The target is the Zinc-binding domain-containing protein from Sphingomonadales.

Target sequence: MKQPPFGWIPGRENYMPLRTLFDCALYKVNLRVTCKACDHSRVVDAPGLWWLAERKRWDQDIRTFSRRFYCGECWRKRRFVVRNVKVIQSQEEAEGPLLPGPDKREWKARLSRYRA
Starting binder design, 70 residues: NSAEERLARELERAVREYDESDGDPDEMFRALSRILERYERRYGMSEEELMRVLSEVLKKSPYFFINRRN

Here is the predicted structure of the unmutated complex.
């Protein structure tokens, strides 16, 4: 059974918000992304997002990373590009195809640097 | 081998190219638009028909595309 992320306070929505993609991957918390224009919402795999940001050497702050999302639903339905999303941590399983994540060796190496 | 099947394959290829590269969703959207416009013009496909095929192609997509360019 998976334990709740470190810092969770039962009985509160958005208990203790995690700030970085690495923290989400570490505590196994995913991200629910919601388009502010059409309300389309999906749970996205945080380990995959972390690995992408890590390989690219991007800022892993979730608010900064959230600017990279494009709402495909708005484009599909209306041919209108929307980049305005809300991102909330979620215990739900990721939906749809997963981004490539780190292999075990890469993950262990990152943990070693974090703890050192 | 209908026009719909060919349309689906072209749309799928454009999405796959975005997925397999460090792609920009804007470039993918432009490629998709060009394909849809060509099939409307060349085969007279209706907006409803184009959108139905597009929806089927994107069904497996998260509907949130990530700008992967540096």
């Amino acid at each position: 059974m998976k334990q709740p992320p470190f810092g969770w306070i039962p009985g509160r929505e958005n208990y203790m918000p995690l700030r970085t993609l690495f923290d989400c991957a570490l505590y196994k918390v995913n991200l629910r992304v919601t388009c502010k224009a059409c309300d389309h919402s999906r749970v996205v795999d945080a380990p995959g997002l972390w690995w992408l940001a890590e390989r690219k050497r991007w800022d892993q702050d979730i608010r900064t990373f959230s600017r990279r999302f494009y709402c495909g639903e708005c484009w599909r339905k209306r041919r209108f590009v929307v980049r305005n999303v809300k991102v909330i941590q979620s215990q739900e399983e990721a939906e749809g195809p997963l981004l490539p994540g780190p292999d075990k060796r890469e993950w262990k190496a990152r943990l070693s640097r974090y703890r050192a | 081998n209908s026009a719909e099947e060919r349309l689906a394959r072209e749309l799928e290829r454009a999405v796959r190219e975005y997925d397999e590269s460090d792609g920009d969703p804007d470039e993918m959207f432009r490629a998709l638009s060009r394909i849809l416009e060509r099939y409307e013009r060349r085969y007279g496909m209706s907006e409803e028909e184009l959108m139905r095929v597009l929806s089927e192609v994107l069904k497996k997509s998260p509907y949130f595309f990530i700008n992967r360019r540096n």

The structures and the changes in binding described here are a computational model's predictions, and none of them was observed in an experiment.

The first design took the starting sequence as its template and carried two mutations, F to V at position 29 and N to Q at position 67. It was predicted to bind far more weakly, so the template stayed as it was. In the template, F29 sat in helix 2 against the target's Y70, W75 and V81, while N67, in the loop near the C-terminus, paired backbone to backbone with the target's R68 and lay against Y70. The model could not settle on a reliable placement for the double mutant, so there are no new contacts to compare. Valine is smaller than phenylalanine and has no ring, which may have cost cover over the target's aromatic residues, but the two mutations cannot be separated.

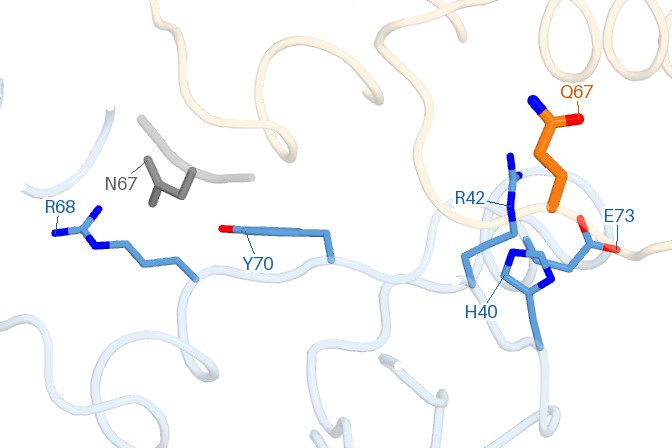
N to Q at position 67, with the variant laid onto the earlier design's pose: old side chain gray, new one orange, and the target's H40, R42, R68, Y70 and E73 blue. Only one of the repeated predictions is pictured each time, with dashes for its possible hydrogen bonds; only those that persist from model to model count as bonds in the text.

The next design changed D to E at position 26, in helix 2. It ranked higher than the template and replaced it. D26 had hydrogen-bonded to the target's Y70; E26 instead formed a salt bridge with the target's R83. Glutamate keeps the negative charge on a longer side chain, which probably helped it reach that arginine. The binder's P62 and Y63 also gained contact with the target's L99, although D22 lost its contact with K56 and L54 its contact with W75.

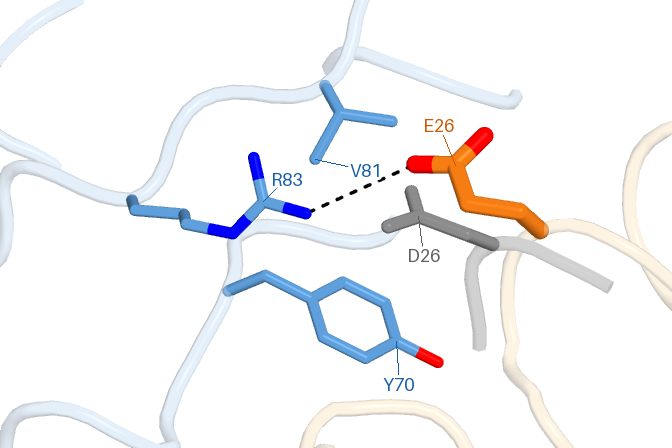
D to E at position 26, with the target's Y70, V81 and R83.

F to M at position 29 and R to A at position 69 came next, together. This design was computed to be strongly unfavorable, and the template was kept. F29 had covered the target's Y70, W75 and V81 from helix 2, and R69, in the C-terminal loop, had hydrogen-bonded through its backbone to the target's R68. Again the model gave no dependable pose, so the contacts cannot explain the drop. Methionine is greasy but not aromatic, which may matter beside Y70 and W75; how much the change at 69 contributed is unknown.

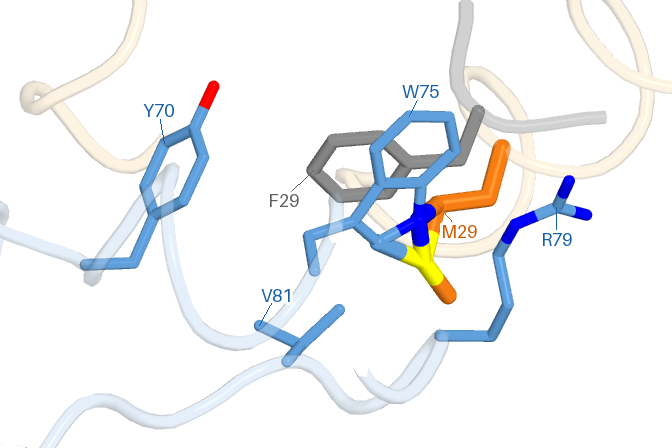
F to M at position 29, with the target's Y70, W75, R79 and V81.

Another double mutant carried M to Y at position 51, in helix 3, and R to L at position 68, in the C-terminal loop. It ranked far lower, and the template did not change. M51 had rested on the target's R76, whereas Y51 hydrogen-bonded to R79. R68 had touched the target's L52 and hydrogen-bonded through its backbone to K56; L68 kept the first contact and lost the second. That lost hydrogen bond may be part of the reason, though the pair leaves the blame undivided.

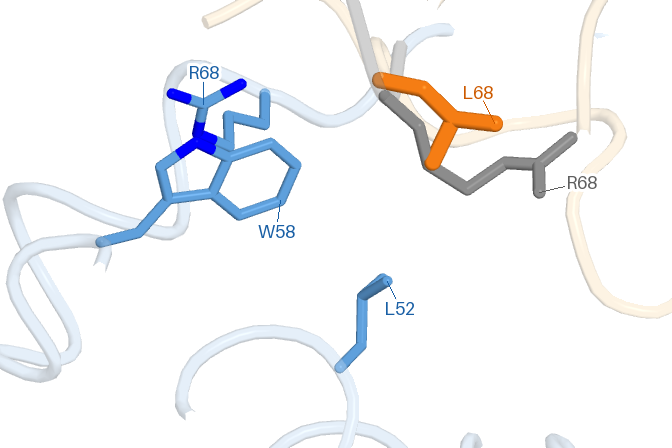
R to L at position 68, with the target's L52, W58 and R68.

The template was then given L to V at position 32, in helix 2, and N to R at position 67. The result was predicted to bind far more weakly and was dropped. V32 still touched the target's W75, as L32 had, but with a smaller side chain. R67 kept the backbone pairing with the target's R68, yet its positive charge now lay close to two more, on the target's R68 and R83. Repulsion between like charges is a plausible cost, but the change at 32 may have contributed too.

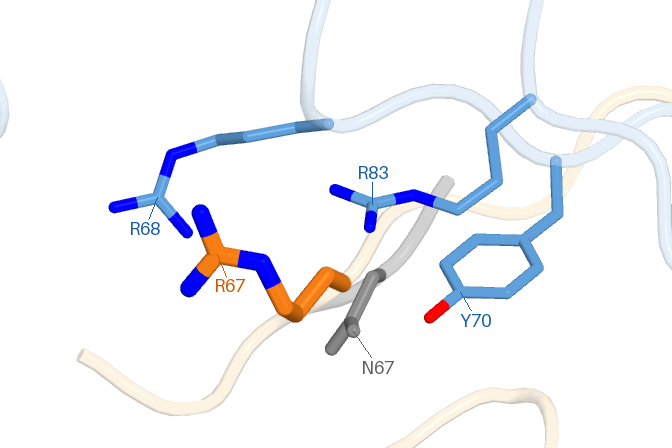
N to R at position 67, with the target's R68, Y70 and R83.

A single mutation followed, S to V at position 55 in helix 3. This design ranked lower than the template, which was retained. S55 had hydrogen-bonded to the target's R76; V55 could only lie against the same arginine. Since this was the only change, the likeliest reading is that a polar partner suits R76 better here than a purely greasy one.

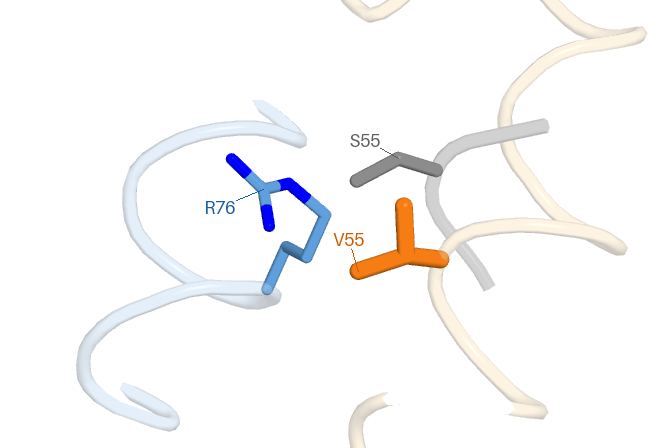
S to V at position 55, with the target's R76.

F to Y at position 29 and Y to G at position 63 were tried together, and this design was predicted to bind more tightly, becoming the new template. Y29 remained aromatic and kept its contacts with the target's W75 and V81, though not with Y70. In the loop ahead of the C-terminal strand, Y63 had touched the target's L99 and P100; G63 gave up that side chain and paired backbone to backbone with G72. Elsewhere, E26 now hydrogen-bonded to Y70, and D22 regained K56. Having no side chain may have let position 63 come close to the target's backbone, but the gain belongs to the pair.

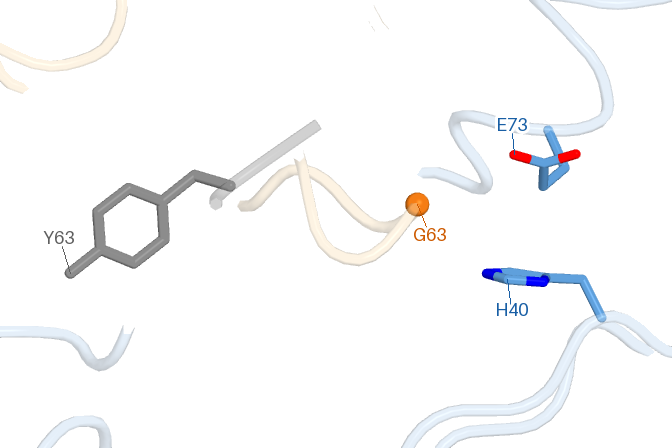
Y to G at position 63, with the old binder laid onto the new pose and the target's H40 and E73 shown.

Next came P to L at position 25, in helix 2, alone. It ranked far lower, so the template carried on unchanged. L25 touched the target's Y70 just as P25 had, so the direct contact does not account for the loss. The neighbors changed more: E26 lost its hydrogen bond to Y70, and D22 its contact with K56. Leucine is more flexible than proline, which may have disturbed this stretch.

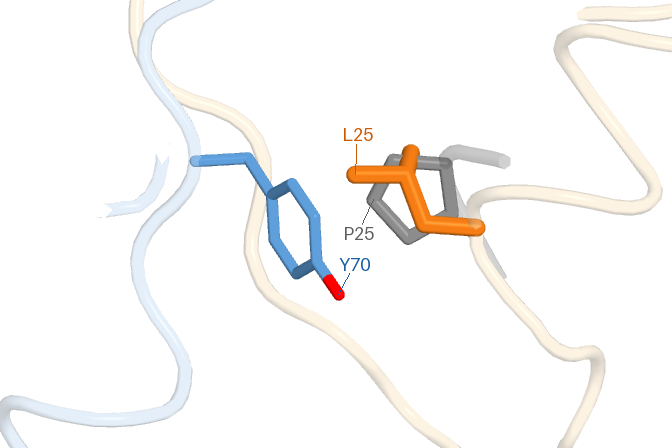
P to L at position 25, with the target's Y70.

L to Y at position 32, also in helix 2, was then tested by itself. The design was computed to be highly unfavorable, and the template stood. Y32 still lay on the target's W75, but L58 lost its contact with that same tryptophan, S55 its contact with R76, and D22 its contact with K56. The bulkier tyrosine may have crowded the neighboring contacts.

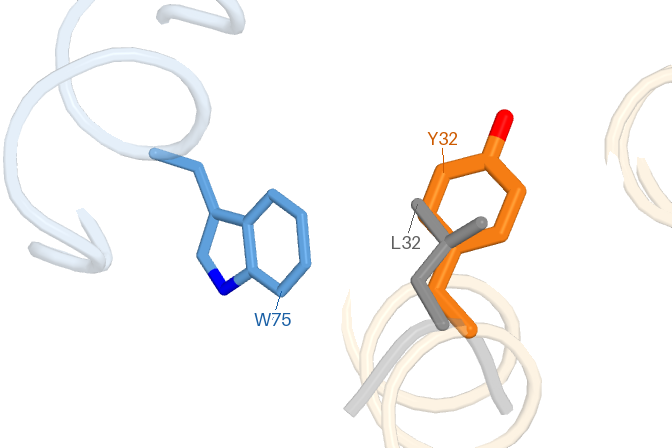
L to Y at position 32, with the target's W75.

K to M at position 59, in helix 3, was paired with F to H at position 65, in the C-terminal strand. This design ranked about level with the template, which was not replaced. Position 59 made only marginal contact with the target's R76 before and after. H65 kept the backbone pairing with the target's Y70 and lost only the side chain's contact with G72. Because that pairing does not depend on the side chain, it may be why so little changed.

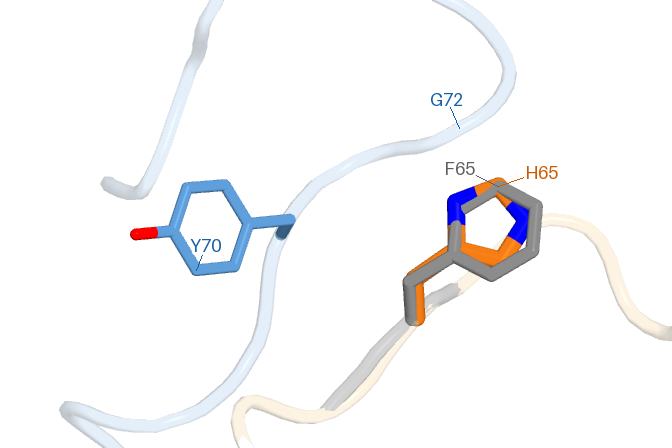
F to H at position 65, with the target's Y70 and G72.

The following design combined E to A at position 26 with R to L at position 69. It was predicted to bind far more weakly, and the template was kept. E26 had hydrogen-bonded to the target's Y70 and lain against Y70 and V81; A26 only grazed Y70. L69 kept the backbone hydrogen bond to the target's R68. The short, uncharged alanine cannot replace glutamate's polar contact, a likely part of the loss, though the change at 69 was not tested apart from it.

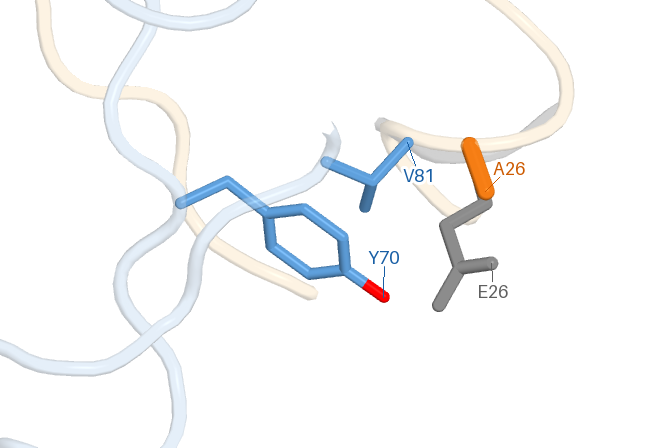
E to A at position 26, with the target's Y70 and V81.

L to Y at position 32 returned, this time with M to Y at position 51. The pair ranked far lower, leaving the template in place. Y32 again sat on the target's W75, while L58 again lost it. M51 had rested on R79, and Y51 hydrogen-bonded to R76 instead. That new bond did not rescue the design, and since the change at 32 had already looked costly alone, the effect of Y51 remains unclear.

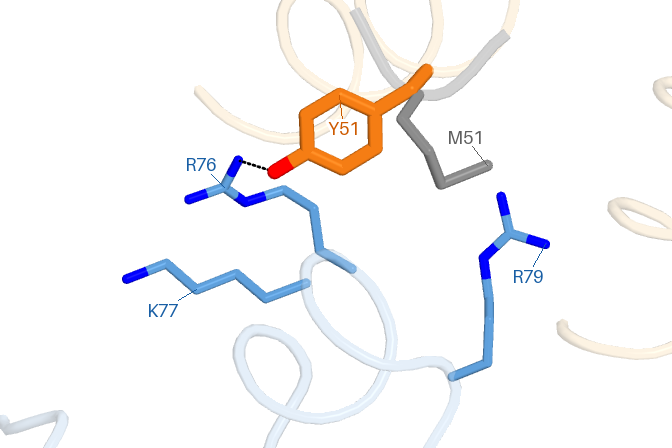
M to Y at position 51, with the target's R76, K77 and R79.

L to I at position 58, in helix 3, was made alone. The design was predicted to bind more weakly, and the template did not move. L58 had touched both W75 and R76 of the target; I58 touched only R76. The two side chains are equally greasy but differently shaped, so the loss of W75 probably reflects fit.

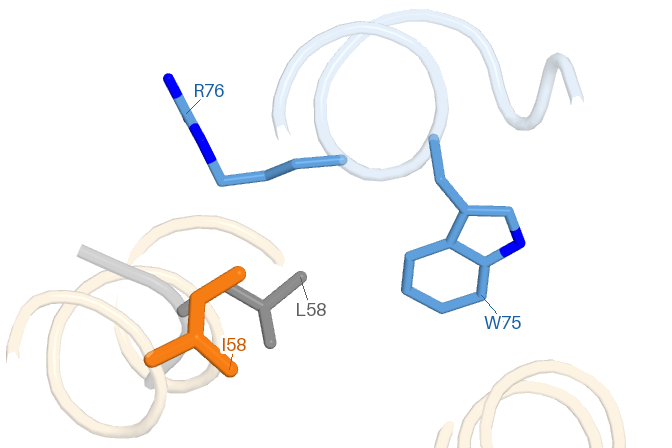
L to I at position 58, with the target's W75 and R76.

The template next received F to I at position 65 and R to I at position 68. This was computed to be very unfavorable, and nothing was carried forward. F65 had paired by its backbone with the target's Y70 and touched G72, and R68 had hydrogen-bonded by its backbone to K56. The model found no trustworthy placement for the mutant, so the contacts offer no explanation.

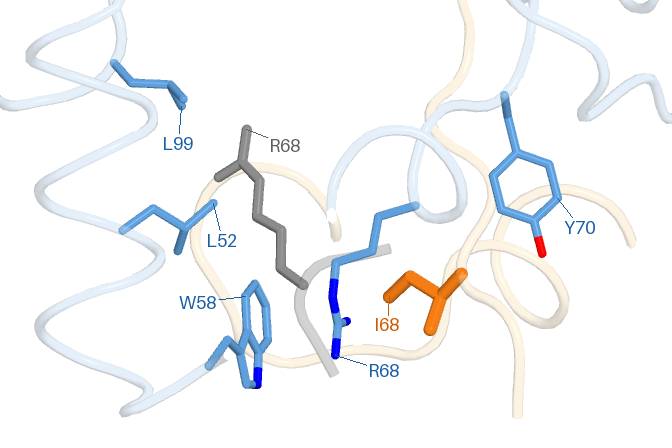
R to I at position 68, with the variant laid onto the earlier design's pose and the target's L52, W58, R68, Y70 and L99 shown.

D to E at position 22, in the loop before helix 2, was joined with P to G at position 62, in the loop before the C-terminal strand. The design ranked higher and became the template. E22 kept the salt bridges to the target's R55 and K56, as its unchanged charge would suggest. G62 kept a backbone hydrogen bond to H40 and lost one to R42, but the neighboring S61 picked up R42 through its own backbone. Which mutation helped cannot be told.

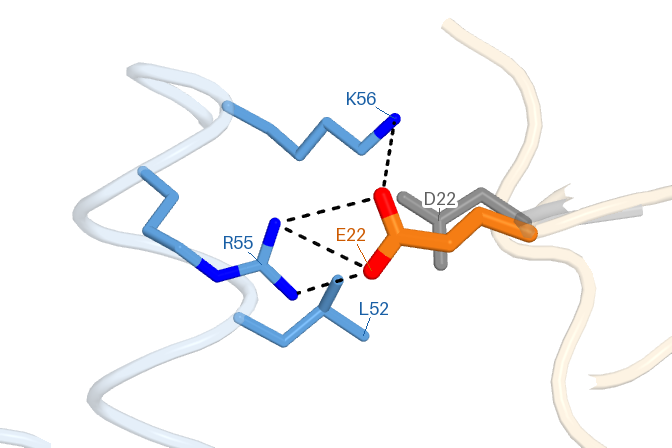
D to E at position 22, with the target's L52, R55 and K56.

L to K at position 54, in helix 3, and I to W at position 66, in the C-terminal strand, made up the next design. It was predicted to bind far more weakly, and the template was retained. K54 still touched the target's W75 and hydrogen-bonded to the backbone of R76, but it brought a positive charge near R79. W66 exchanged L98 for L52 and L99, while R68 lost its backbone hydrogen bond to K56. Charge repulsion at 54 and excess bulk at 66 are both possible causes.

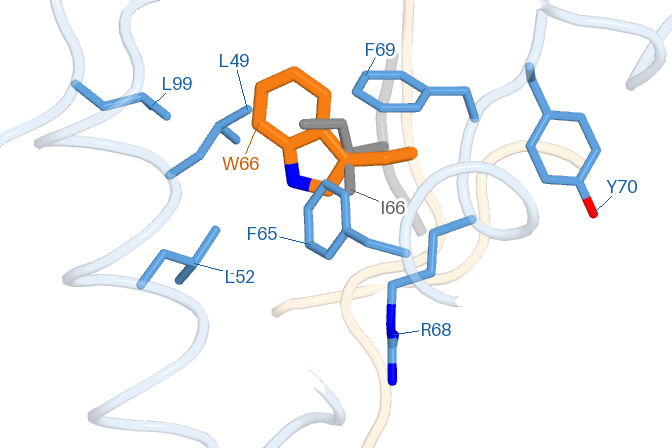
I to W at position 66, with the target's L49, L52, F65, R68, F69, Y70 and L99.

The template then took E to I at position 47 and L to V at position 58, both in helix 3. This design ranked lower, so the template remained. E47 had made only a slight contact with the target's R79, and I47 made none that lasted. V58 kept R76 and gained G72 but lost W75, as I58 had. The smaller side chain may again have fitted the tryptophan less well, though losing a negative charge near R79 could also have counted.

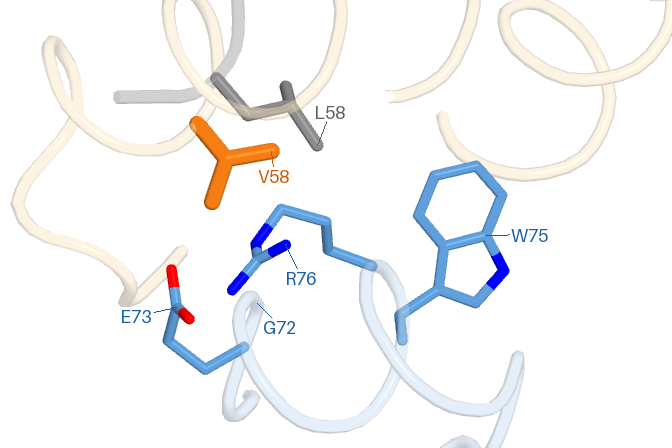
L to V at position 58, with the target's G72, E73, W75 and R76.

The best design overall was therefore the one that added E22 and G62 to E26, Y29 and G63, and it was predicted to bind far more tightly than the starting design.
Final sequence: NSAEERLARELERAVREYDESEGDPEEMYRALSRILERYERRYGMSEEELMRVLSEVLKKSGGFFINRRN

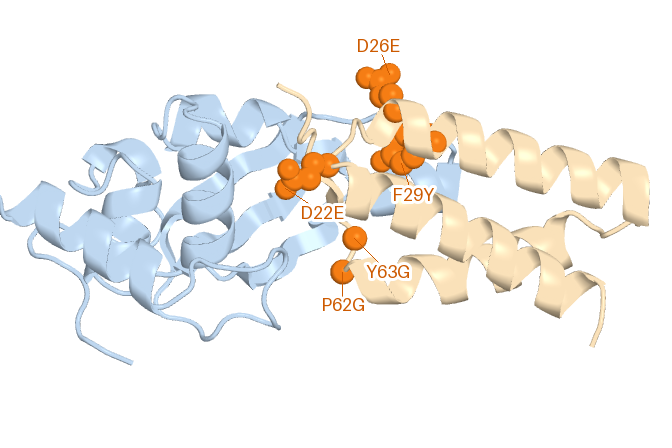
The whole final complex, with the target pale blue, the binder pale orange, and the side chains that differ from the start as orange spheres.

The predictions favor a binder that meets this target in three ways. First, the target's W75 and its surroundings want a well-fitted greasy surface. Leucine was favored at 32 and 58, where tyrosine at 32 and isoleucine at 58 each ranked lower alone. An aromatic residue looks best at 29, since tyrosine appeared in a better design while valine and methionine appeared in much worse ones, always alongside another mutation. Proline was favored over leucine at 25.

Second, the target's many positive charges want acidic or polar partners. Glutamate at 26 ranked above aspartate in a clean comparison, and an acidic residue at 22 reached R55 and K56. Serine at 55 suited R76 better than valine. Added positive charge is best avoided near R68, R79 and R83, though arginine at 67 and lysine at 54 were only tested in pairs.

Third, the C-terminal segment, from 61 to 69, holds the target largely through its backbone. Glycine was compatible with this at 62 and 63, and histidine at 65 was tolerated. Changes at 66, 67, 68 and 69 appeared only in designs that ranked far lower, always with a partner, so leaving them alone is the cautious choice, not a proven rule.